# Reviewing a minibinder against an actinomycete DUF6221 family protein

Target, a DUF6221 family protein from Actinomycetes: MDDVIAFLRARVDEDEKTALTVPVGEPLCHPPAHWLPGADPGGEKRWVMGTFKDIDAHTVEAAEHIARHDPARVLREVEAKRQLLDRHMPGEYGQCVTCHVGAYSCGCCSWGDFPCDTVRLLALAYADHKEFRREWRP

Starting design, a 72-residue minibinder: GLSLYEIAYILARRIARRAFEKGYSPEDVAEMAESIADALVEYGMVSPDDYDEMFMYVAYYAMLELRRERRQ

Folding the sequences together gives this model.
């Protein structure tokens, strides 16, 4: 059960590390990198500015998607995920300390069980990872 | 932080280098500058009120930088 918290913290730490190591342009020497889509003449090809040298994304849609999910955006997502994890921790009796307080247990409901739905939904973002366990699915 | 002028110069250098590598014309550079200014406004990095100024500075400095690159 507590393995899912360790799993998620490791994955979130990896996301943070990757985002922080993306090179910034020379005048902007401080992470996080911000990305912008640029267009070649005629608008057929797009490139991503803000990475060391440009990234040719080859299509408008790809460049816009890549730029939208830049390292700065990823770090904001990391912070949100960490705050959710901090709030949805197992208590002394193995229940989620947040979900349990908000629910009445009648013995016919599994409200407040850990891992709770919040933690299980967070883990889905990493369901392709080799250490992901199927029993964590909601 | 960076002034609007400094931001425009940074972006202009990146546009000019790409245009030099690809063999684009000064007219092509102006089009690229427009695309960048549009994106800056769309993503909330530049106020719409500053759009014309950002476009003009980026285009102007990109064309100057492209000429410099071509002279070696």
């Amino acid at each position: 059960m507590d393995d899912v918290i360790a799993f998620l913290r490791a994955r979130v730490d990896e996301d943070e590390k990757t985002a922080l190591t993306v090179p910034v342009g020379e005048p902007l020497c401080h992470p996080p990198a911000h990305w912008l889509p640029g267009a070649d003449p005629g608008g057929e090809k797009r490139w991503v500015m803000g990475t060391f040298k440009d990234i040719d994304a080859h299509t408008v849609e790809a460049a816009e998607h890549i730029a939208r999910h830049d390292p700065a955006r990823v770090l904001r997502e990391v912070e949100a995920k960490r705050q959710l994890l901090d709030r949805h921790m197992p208590g002394e009796y193995g229940q989620c300390v947040t979900c349990h307080v908000g629910a009445y247990s009648c013995g016919c409901c599994s409200w407040g069980d850990f891992p709770c739905d919040t933690v299980r939904l967070l883990a889905l973002a990493y369901a392709d990872h080799k250490e992901f366990r199927r029993e964590w699915r909601p | 932080g960076l002034s609007l002028y400094e931001i425009a110069y940074i972006l202009a250098r990146r546009i000019a280098r790409r245009a030099f590598e690809k063999g684009y014309s000064p007219e092509d550079v102006a089009e690229m500058a427009e695309s960048i200014a549009d994106a800056l406004v769309e993503y909330g990095m530049v106020s719409p009120d500053d759009y014309d100024e950002m476009f003009m500075y980026v285009a102007y400095y990109a064309m100057l930088e492209l000429r410099r690159e071509r002279r070696q």

The site consisted mostly of target loops and strands, with nonpolar surface at Leu28, Leu36, Pro37, Pro41, Trp47 and Met49 and acidic side chains at Asp40, Asp54 and Asp56. The binder met it with two helices and adjoining loops. Every structure and outcome here was computed, and none was measured in an assay.

Mutations always refer to the binder. Each variant was made from, and compared with, the working design, meaning the best one up to that point.

## The two helices and the target's Leu36, Pro41 and Met49

The mutation p.Met45Glu was predicted to weaken binding. Binder Met45, in the loop after helix 2, had only grazed target Leu36, and with glutamate the complex could not be modelled reliably. A charge beside that nonpolar side chain may have been unfavorable.

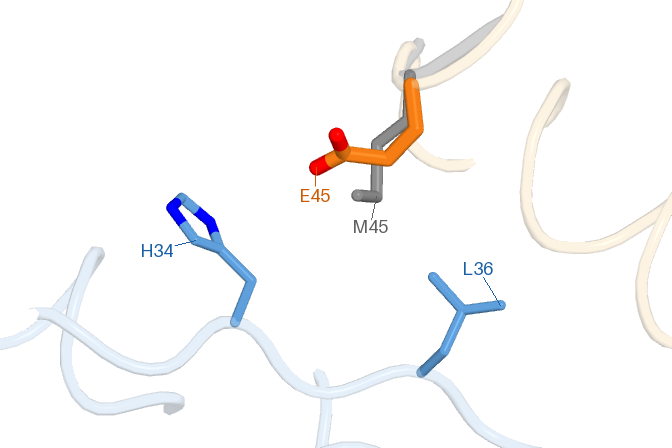
Here p.Met45Glu is overlaid on the earlier pose near target His34 and Leu36, with the old side chain gray, the new one orange and target residues blue. Here and below, any dashes link polar atoms that lie close in one sampled model; a bond that most other predictions lack is treated as absent in the text.

The pair p.Ile15Val/p.Asp28Tyr scored far below the working design. Ile15 in helix 1 had brushed target Met49, and Asp28 in helix 2 had rested against target Pro41. The variant had no dependable placement on the target, and this comparison could not divide the blame.

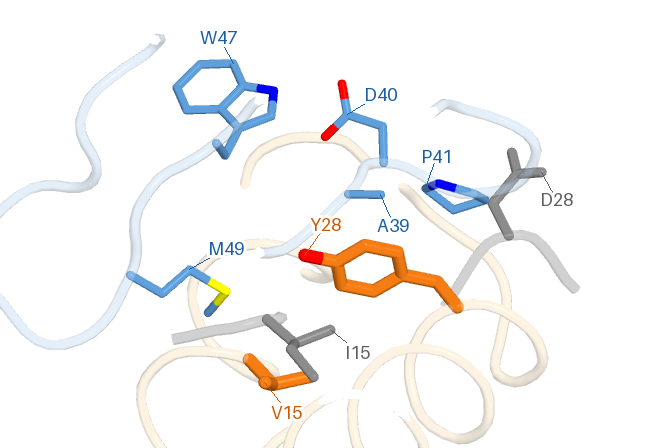
The mutations p.Ile15Val/p.Asp28Tyr are shown with target Pro41, Trp47 and Met49.

With p.Leu11Tyr/p.Arg14Ile, both in helix 1, predicted binding strengthened. Tyr11 kept leucine's contact with target Met49 and also reached target Leu36. Ile14 gave up arginine's hydrogen bond to the backbone of target Thr51, but stayed against Met49 and touched target Glu26. Better nonpolar coverage was a plausible reason, though neither mutation was tested alone. Both were carried forward.

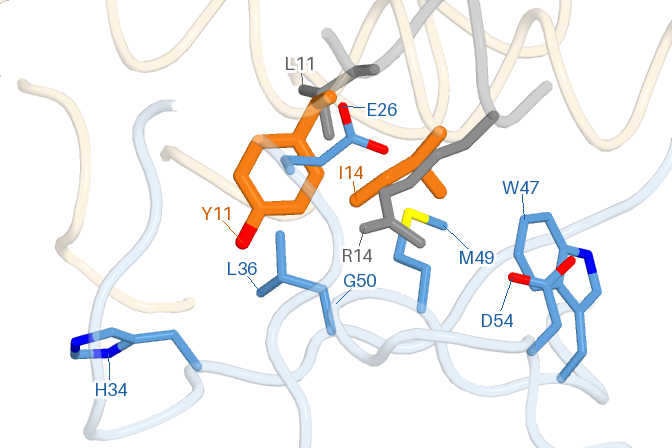
The mutations p.Leu11Tyr/p.Arg14Ile are shown with target Glu26, Leu36 and Met49.

The variant p.Met45Tyr scored level with the working design and was not kept. Methionine by now lay against target His34 and Leu36, and tyrosine did the same. Given the glutamate result, this position seemed to prefer a largely nonpolar side chain without demanding a particular shape.

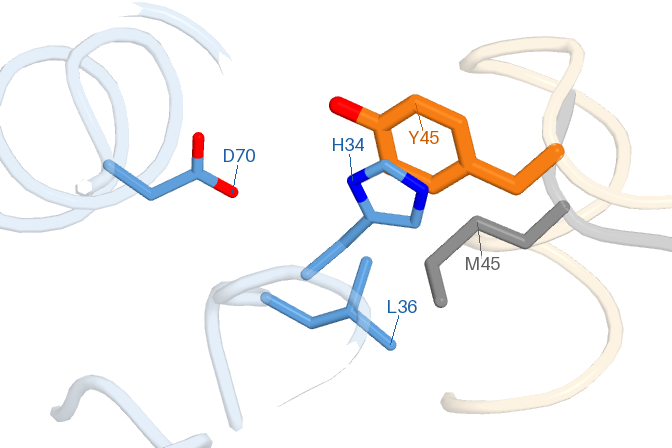
The mutation p.Met45Tyr is shown with target His34, Leu36 and Asp70.

On its own, p.Asp28Ile was predicted to weaken binding sharply. Aspartate had sat against target Pro41, whereas isoleucine left the binding mode uncertain. Both bulkier, uncharged replacements had now appeared in poor variants, suggesting that aspartate's size or polarity mattered, though its contact with proline did not show why.

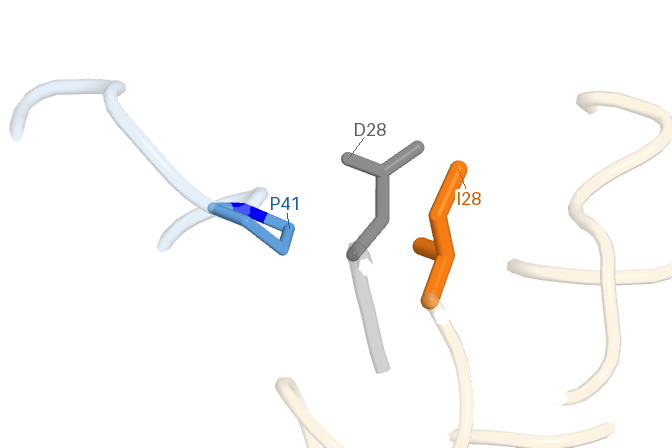
The mutation p.Asp28Ile is shown beside target Pro41.

The helix 2 mutation p.Tyr43Lys scored above the working design. Tyrosine had lain against target Leu36 and Pro37. Lysine retained the Leu36 contact, hydrogen-bonded to the backbones of target Trp35 and Ala67, and formed a salt bridge with target Asp70. Its hydrocarbon stem and charged tip apparently suited a spot where nonpolar surface bordered polar groups. Lys43 joined the working design.

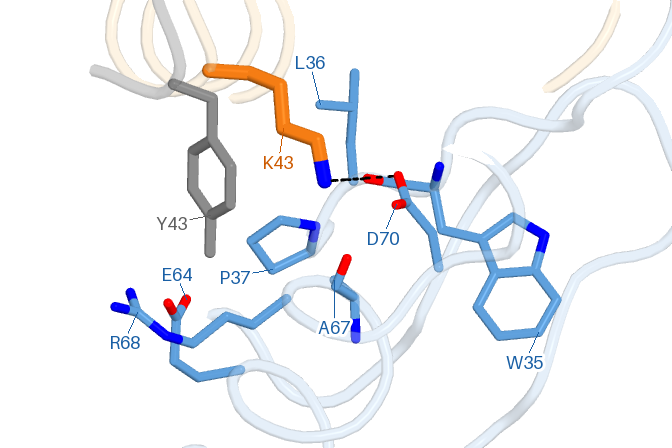
The mutation p.Tyr43Lys is shown with target Trp35, Leu36, Ala67 and Asp70.

## The acidic patch and neighboring Pro41

A large loss of predicted binding followed p.Arg18Leu. From helix 1, Arg18 had formed salt bridges with target Asp40, Asp54 and Asp56 while lying against target Trp47. Leucine could offer nothing to those carboxylates, which probably explained why no trustworthy complex emerged.

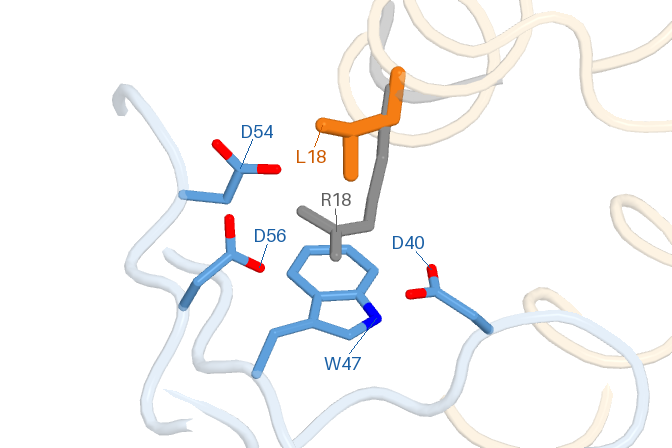
The mutation p.Arg18Leu is overlaid on the earlier pose among target Asp40, Trp47, Asp54 and Asp56.

The variant p.Met32Thr also scored far below the working design. Met32 in helix 2 had nestled against target Pro41, but threonine only skimmed that residue and target Ala39. Binder Arg18 also lost its bridge to target Asp56. A short, branched side chain may have been unable to fill methionine's space.

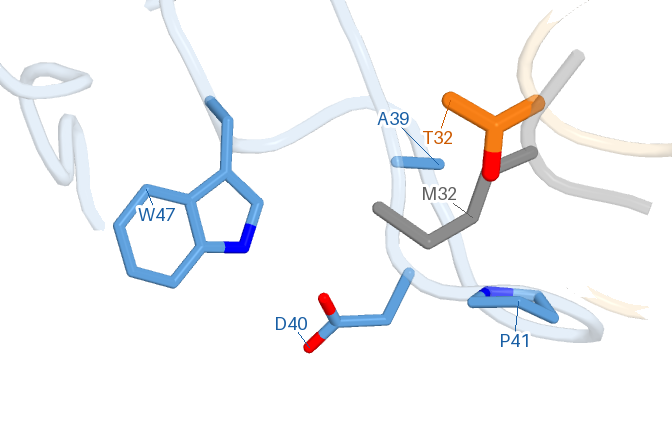
The mutation p.Met32Thr is shown with target Ala39, Asp40, Pro41 and Trp47.

Reversing a charge in helix 1 with p.Glu21Lys left predicted binding about the same. Glutamate had been close to the like-charged target Asp54, and lysine made a salt bridge with it. Target Lys53 was also nearby, so either charge may have met both attraction and repulsion. Glu21 stayed.

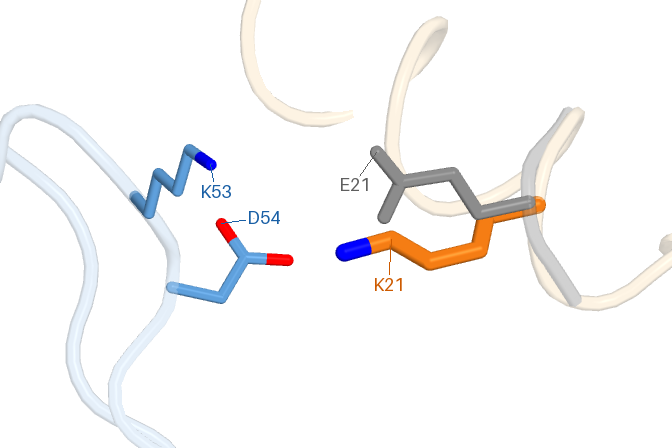
The mutation p.Glu21Lys is shown with target Lys53 and Asp54.

## Along the target from Leu36 to Pro41

The helix 2 mutation p.Leu40Met scored neither above nor below the working design to any real degree. Methionine lay against target Leu36 just as leucine had, while helix 1 gained some contacts and lost others. The two nonpolar side chains seemed interchangeable, and leucine was retained.

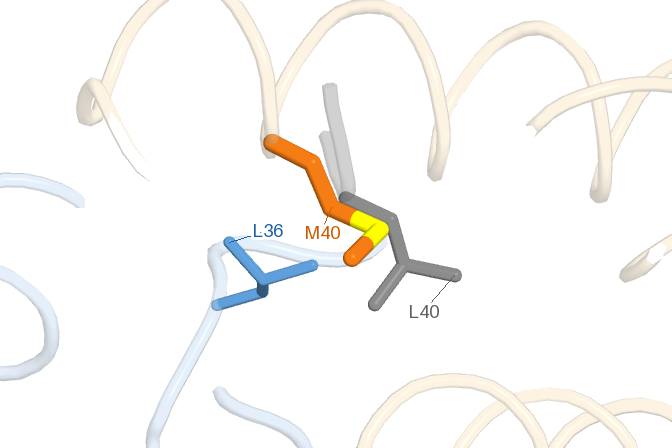
The mutation p.Leu40Met is shown beside target Leu36.

Together, p.Tyr24Ser/p.Ser35Tyr were predicted to weaken binding greatly. Tyr24, in the loop between the helices, had hydrogen-bonded to target Asp40 and covered both Asp40 and Pro41. Ser35 in helix 2 had lightly touched target Ala39 and Lys45. The variant could not be positioned with confidence, and either the lost ring or the added one could have been responsible.

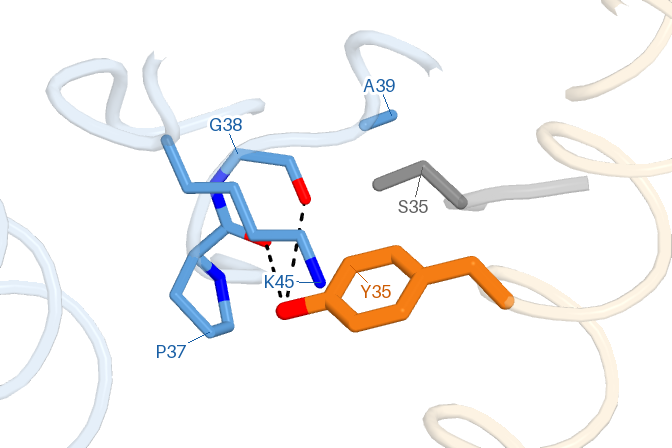
The mutation p.Ser35Tyr is shown with target Pro37, Gly38, Ala39 and Lys45.

The variant p.Ile15Tyr scored below the working design. Isoleucine had made only glancing contact with target Trp47, whereas tyrosine pressed against Trp47 and Met49 and hydrogen-bonded to the backbone of target Ala39. These gains did not explain the decline, although binder Ile14 lost target Thr51 and the ring may have crowded its neighbors.

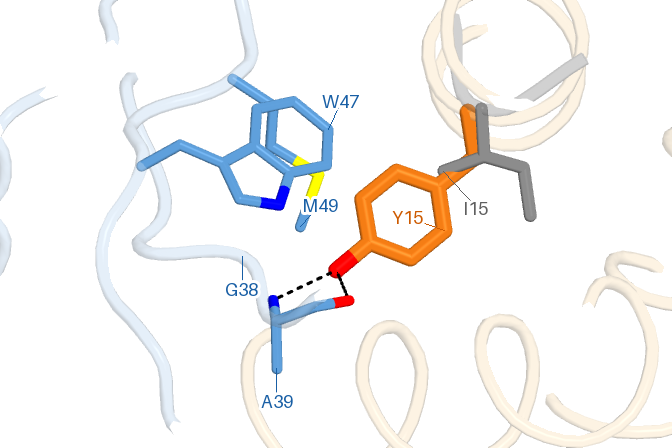
The mutation p.Ile15Tyr is shown with target Ala39, Trp47 and Met49.

Predicted binding weakened with p.Leu40Gln. Glutamine still met target Leu36, and binder Glu6 and Ile10 lost target Leu28. Those losses had also occurred with the tolerated methionine, so the likelier cost was a polar amide against a nonpolar surface.

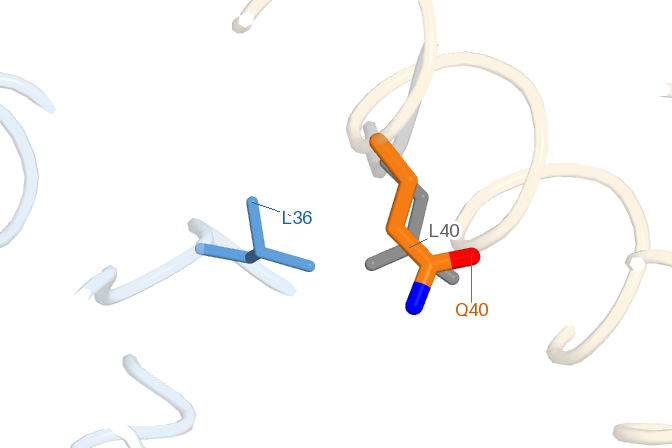
The mutation p.Leu40Gln is shown beside target Leu36.

The pair p.Ile15Val/p.Ala39Ser was predicted to strengthen binding. Val15 made no consistent contact with the target, giving up the light touch on Trp47. In helix 2, binder Ala39 had rested on target Leu36, whereas Ser39 sat against target Pro37 and hydrogen-bonded to its backbone and to target Lys45. The hydroxyl offered an appealing explanation, but its effect was not isolated. Both mutations were adopted, and valine's tolerance here pointed to Tyr28 as the earlier pair's problem.

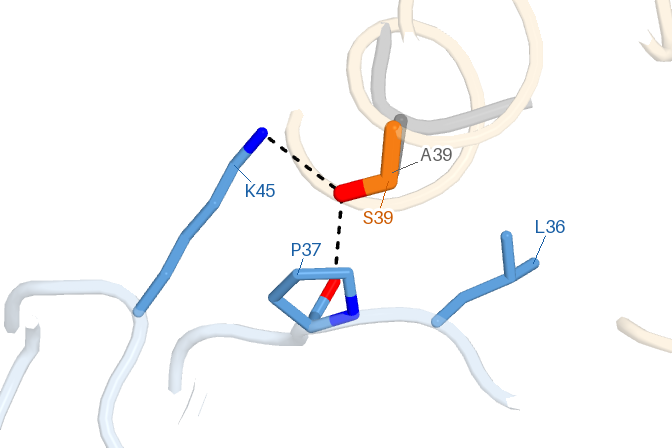
The mutation p.Ala39Ser is shown with target Leu36, Pro37 and Lys45.

With p.Ser35Phe, the design scored below its parent. Serine had hydrogen-bonded to the backbone of target Ala39. Phenylalanine lost that bond and spread across target Pro37, Gly38, Ala39 and Arg46, while binder Asp38 and Ser39 lost their polar links to target Lys45. The ring seemed to have displaced interactions worth more than its own.

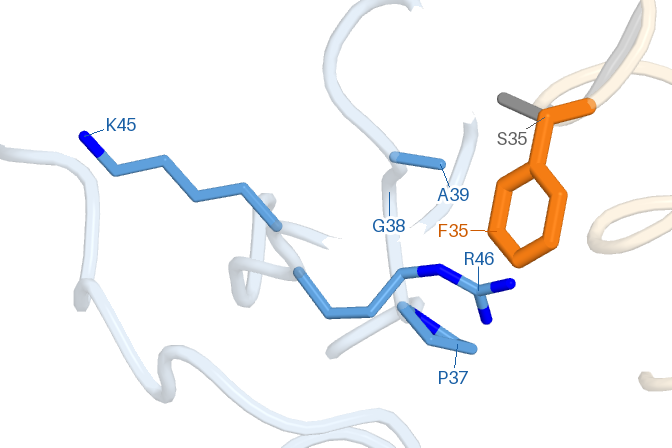
The mutation p.Ser35Phe is shown with target Pro37, Gly38, Ala39, Lys45 and Arg46.

## Around the target's Asp40, Trp47 and Met49

The combination p.Lys22Asn/p.Met32Leu fell far below the working design. Lys22 in helix 1 had only just reached target Asp56, and asparagine made no lasting contact. Leu32 still met target Pro41, as methionine had, but binder Arg18 lost its bridge to Asp56 and binder Arg17 its bridge to target Glu26. The threonine result made position 32 a suspect, though removing lysine's charge could also have contributed.

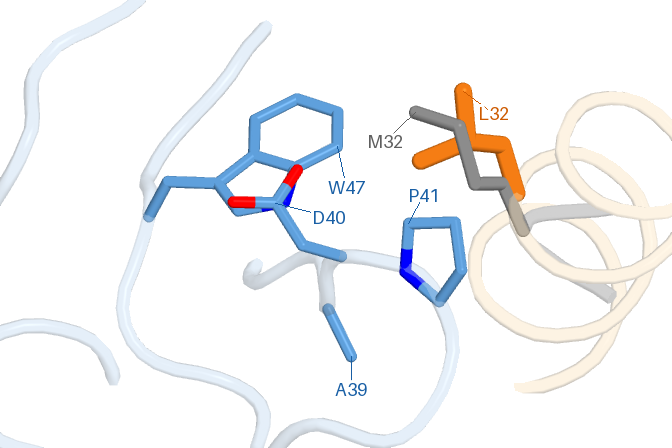
The mutation p.Met32Leu is shown with target Ala39, Asp40, Pro41 and Trp47.

For p.Arg18Phe/p.Ser35Phe, predicted binding was much weaker. The mutations removed arginine's bridges to the target's acidic patch and serine's bond to target Ala39, and no convincing complex was found. Phe35 alone had been less damaging, so losing Arg18 probably added to the harm, consistent with the leucine result.

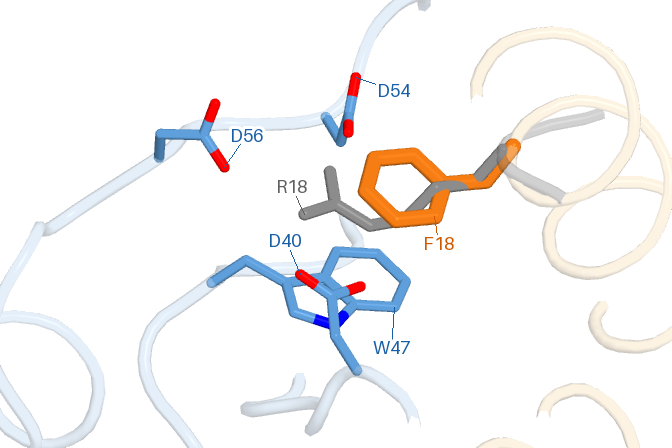
The mutation p.Arg18Phe is overlaid on the earlier pose among target Asp40, Trp47, Asp54 and Asp56.

The helix 2 mutation p.Ile36Ala scored above the working design. Alanine kept isoleucine's contact with target Met49. Binder Ile14 gained target Trp47 and Thr51 while losing Glu26, and binder Met45 met target Leu36, although binder Ser35 lost its bond to target Ala39. The smaller side chain may have let the helices settle more favorably. Ala36 was carried forward.

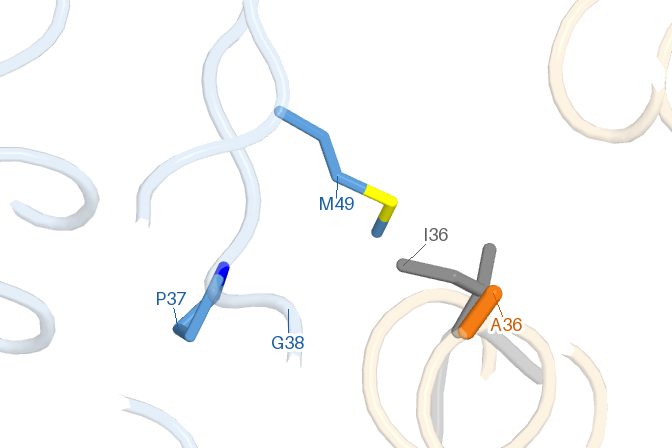
The mutation p.Ile36Ala is shown with target Pro37, Gly38 and Met49.

The loop mutation p.Tyr24Asp was predicted to weaken binding severely. Aspartate still touched target Pro41 but lost tyrosine's hydrogen bond and packing with target Asp40, and binder Arg18 lost its bridge to target Asp56. Replacing an aromatic hydrogen-bond donor with a carboxylate probably suited this acidic surface poorly.

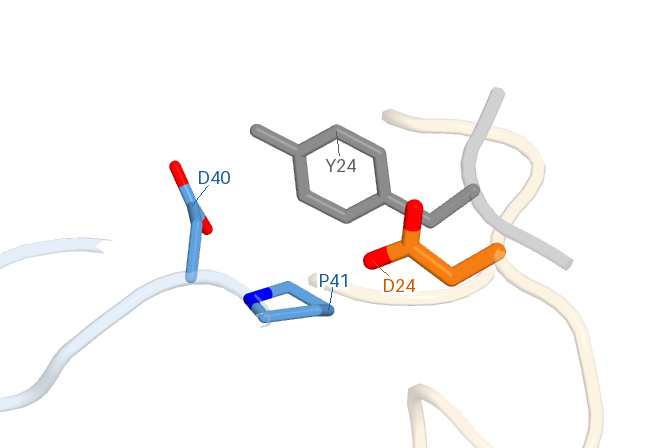
The mutation p.Tyr24Asp is shown with target Asp40 and Pro41.

## The resulting interface

The best design carried p.Leu11Tyr/p.Arg14Ile/p.Ile15Val/p.Ile36Ala/p.Ala39Ser/p.Tyr43Lys. It scored far above the starting design, and its interface was modelled with confidence.

Final design: GLSLYEIAYIYARIVARRAFEKGYSPEDVAEMAESAADSLVEKGMVSPDDYDEMFMYVAYYAMLELRRERRQ

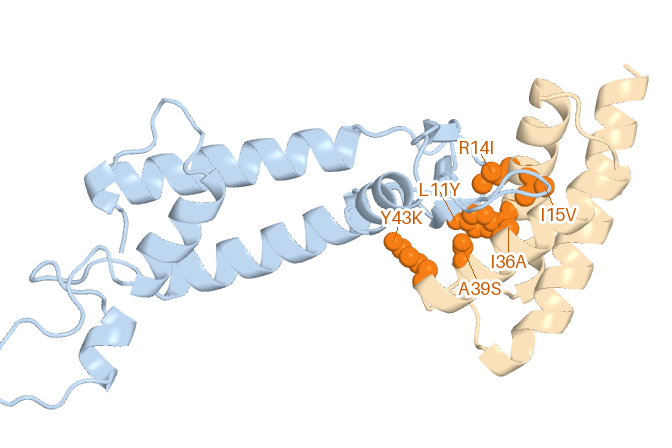
The whole final complex is shown with the target pale blue, the binder pale orange and the side chains that differ from the start as orange spheres.

## What this target wants from a binder

The predictions favored arginine at binder position 18, facing target Asp40, Asp54 and Asp56, and tyrosine at 24, bonding to Asp40 and covering Pro41. They also favored keeping binder Asp28 and Met32 against that proline. Every variant that altered any of these positions fared far worse.

Around target Leu36, Trp47 and Met49, the models preferred largely nonpolar side chains: Tyr11 and Ile14 as a pair, a small alanine at 36, leucine or methionine at 40, and methionine or tyrosine at 45. At the polar margins, they favored binder Lys43, reaching target Asp70 and nearby backbone, and binder Ser39, introduced with Val15, bonding to target Pro37 and Lys45.

The predictions argued against aromatic rings at binder positions 15 and 35, a polar amide at 40, an acid at 24 or 45, and nonpolar replacements for Arg18 or Asp28. Added contacts alone were a poor guide, since the larger side chains at 15 and 35 touched more of the target yet weakened predicted binding.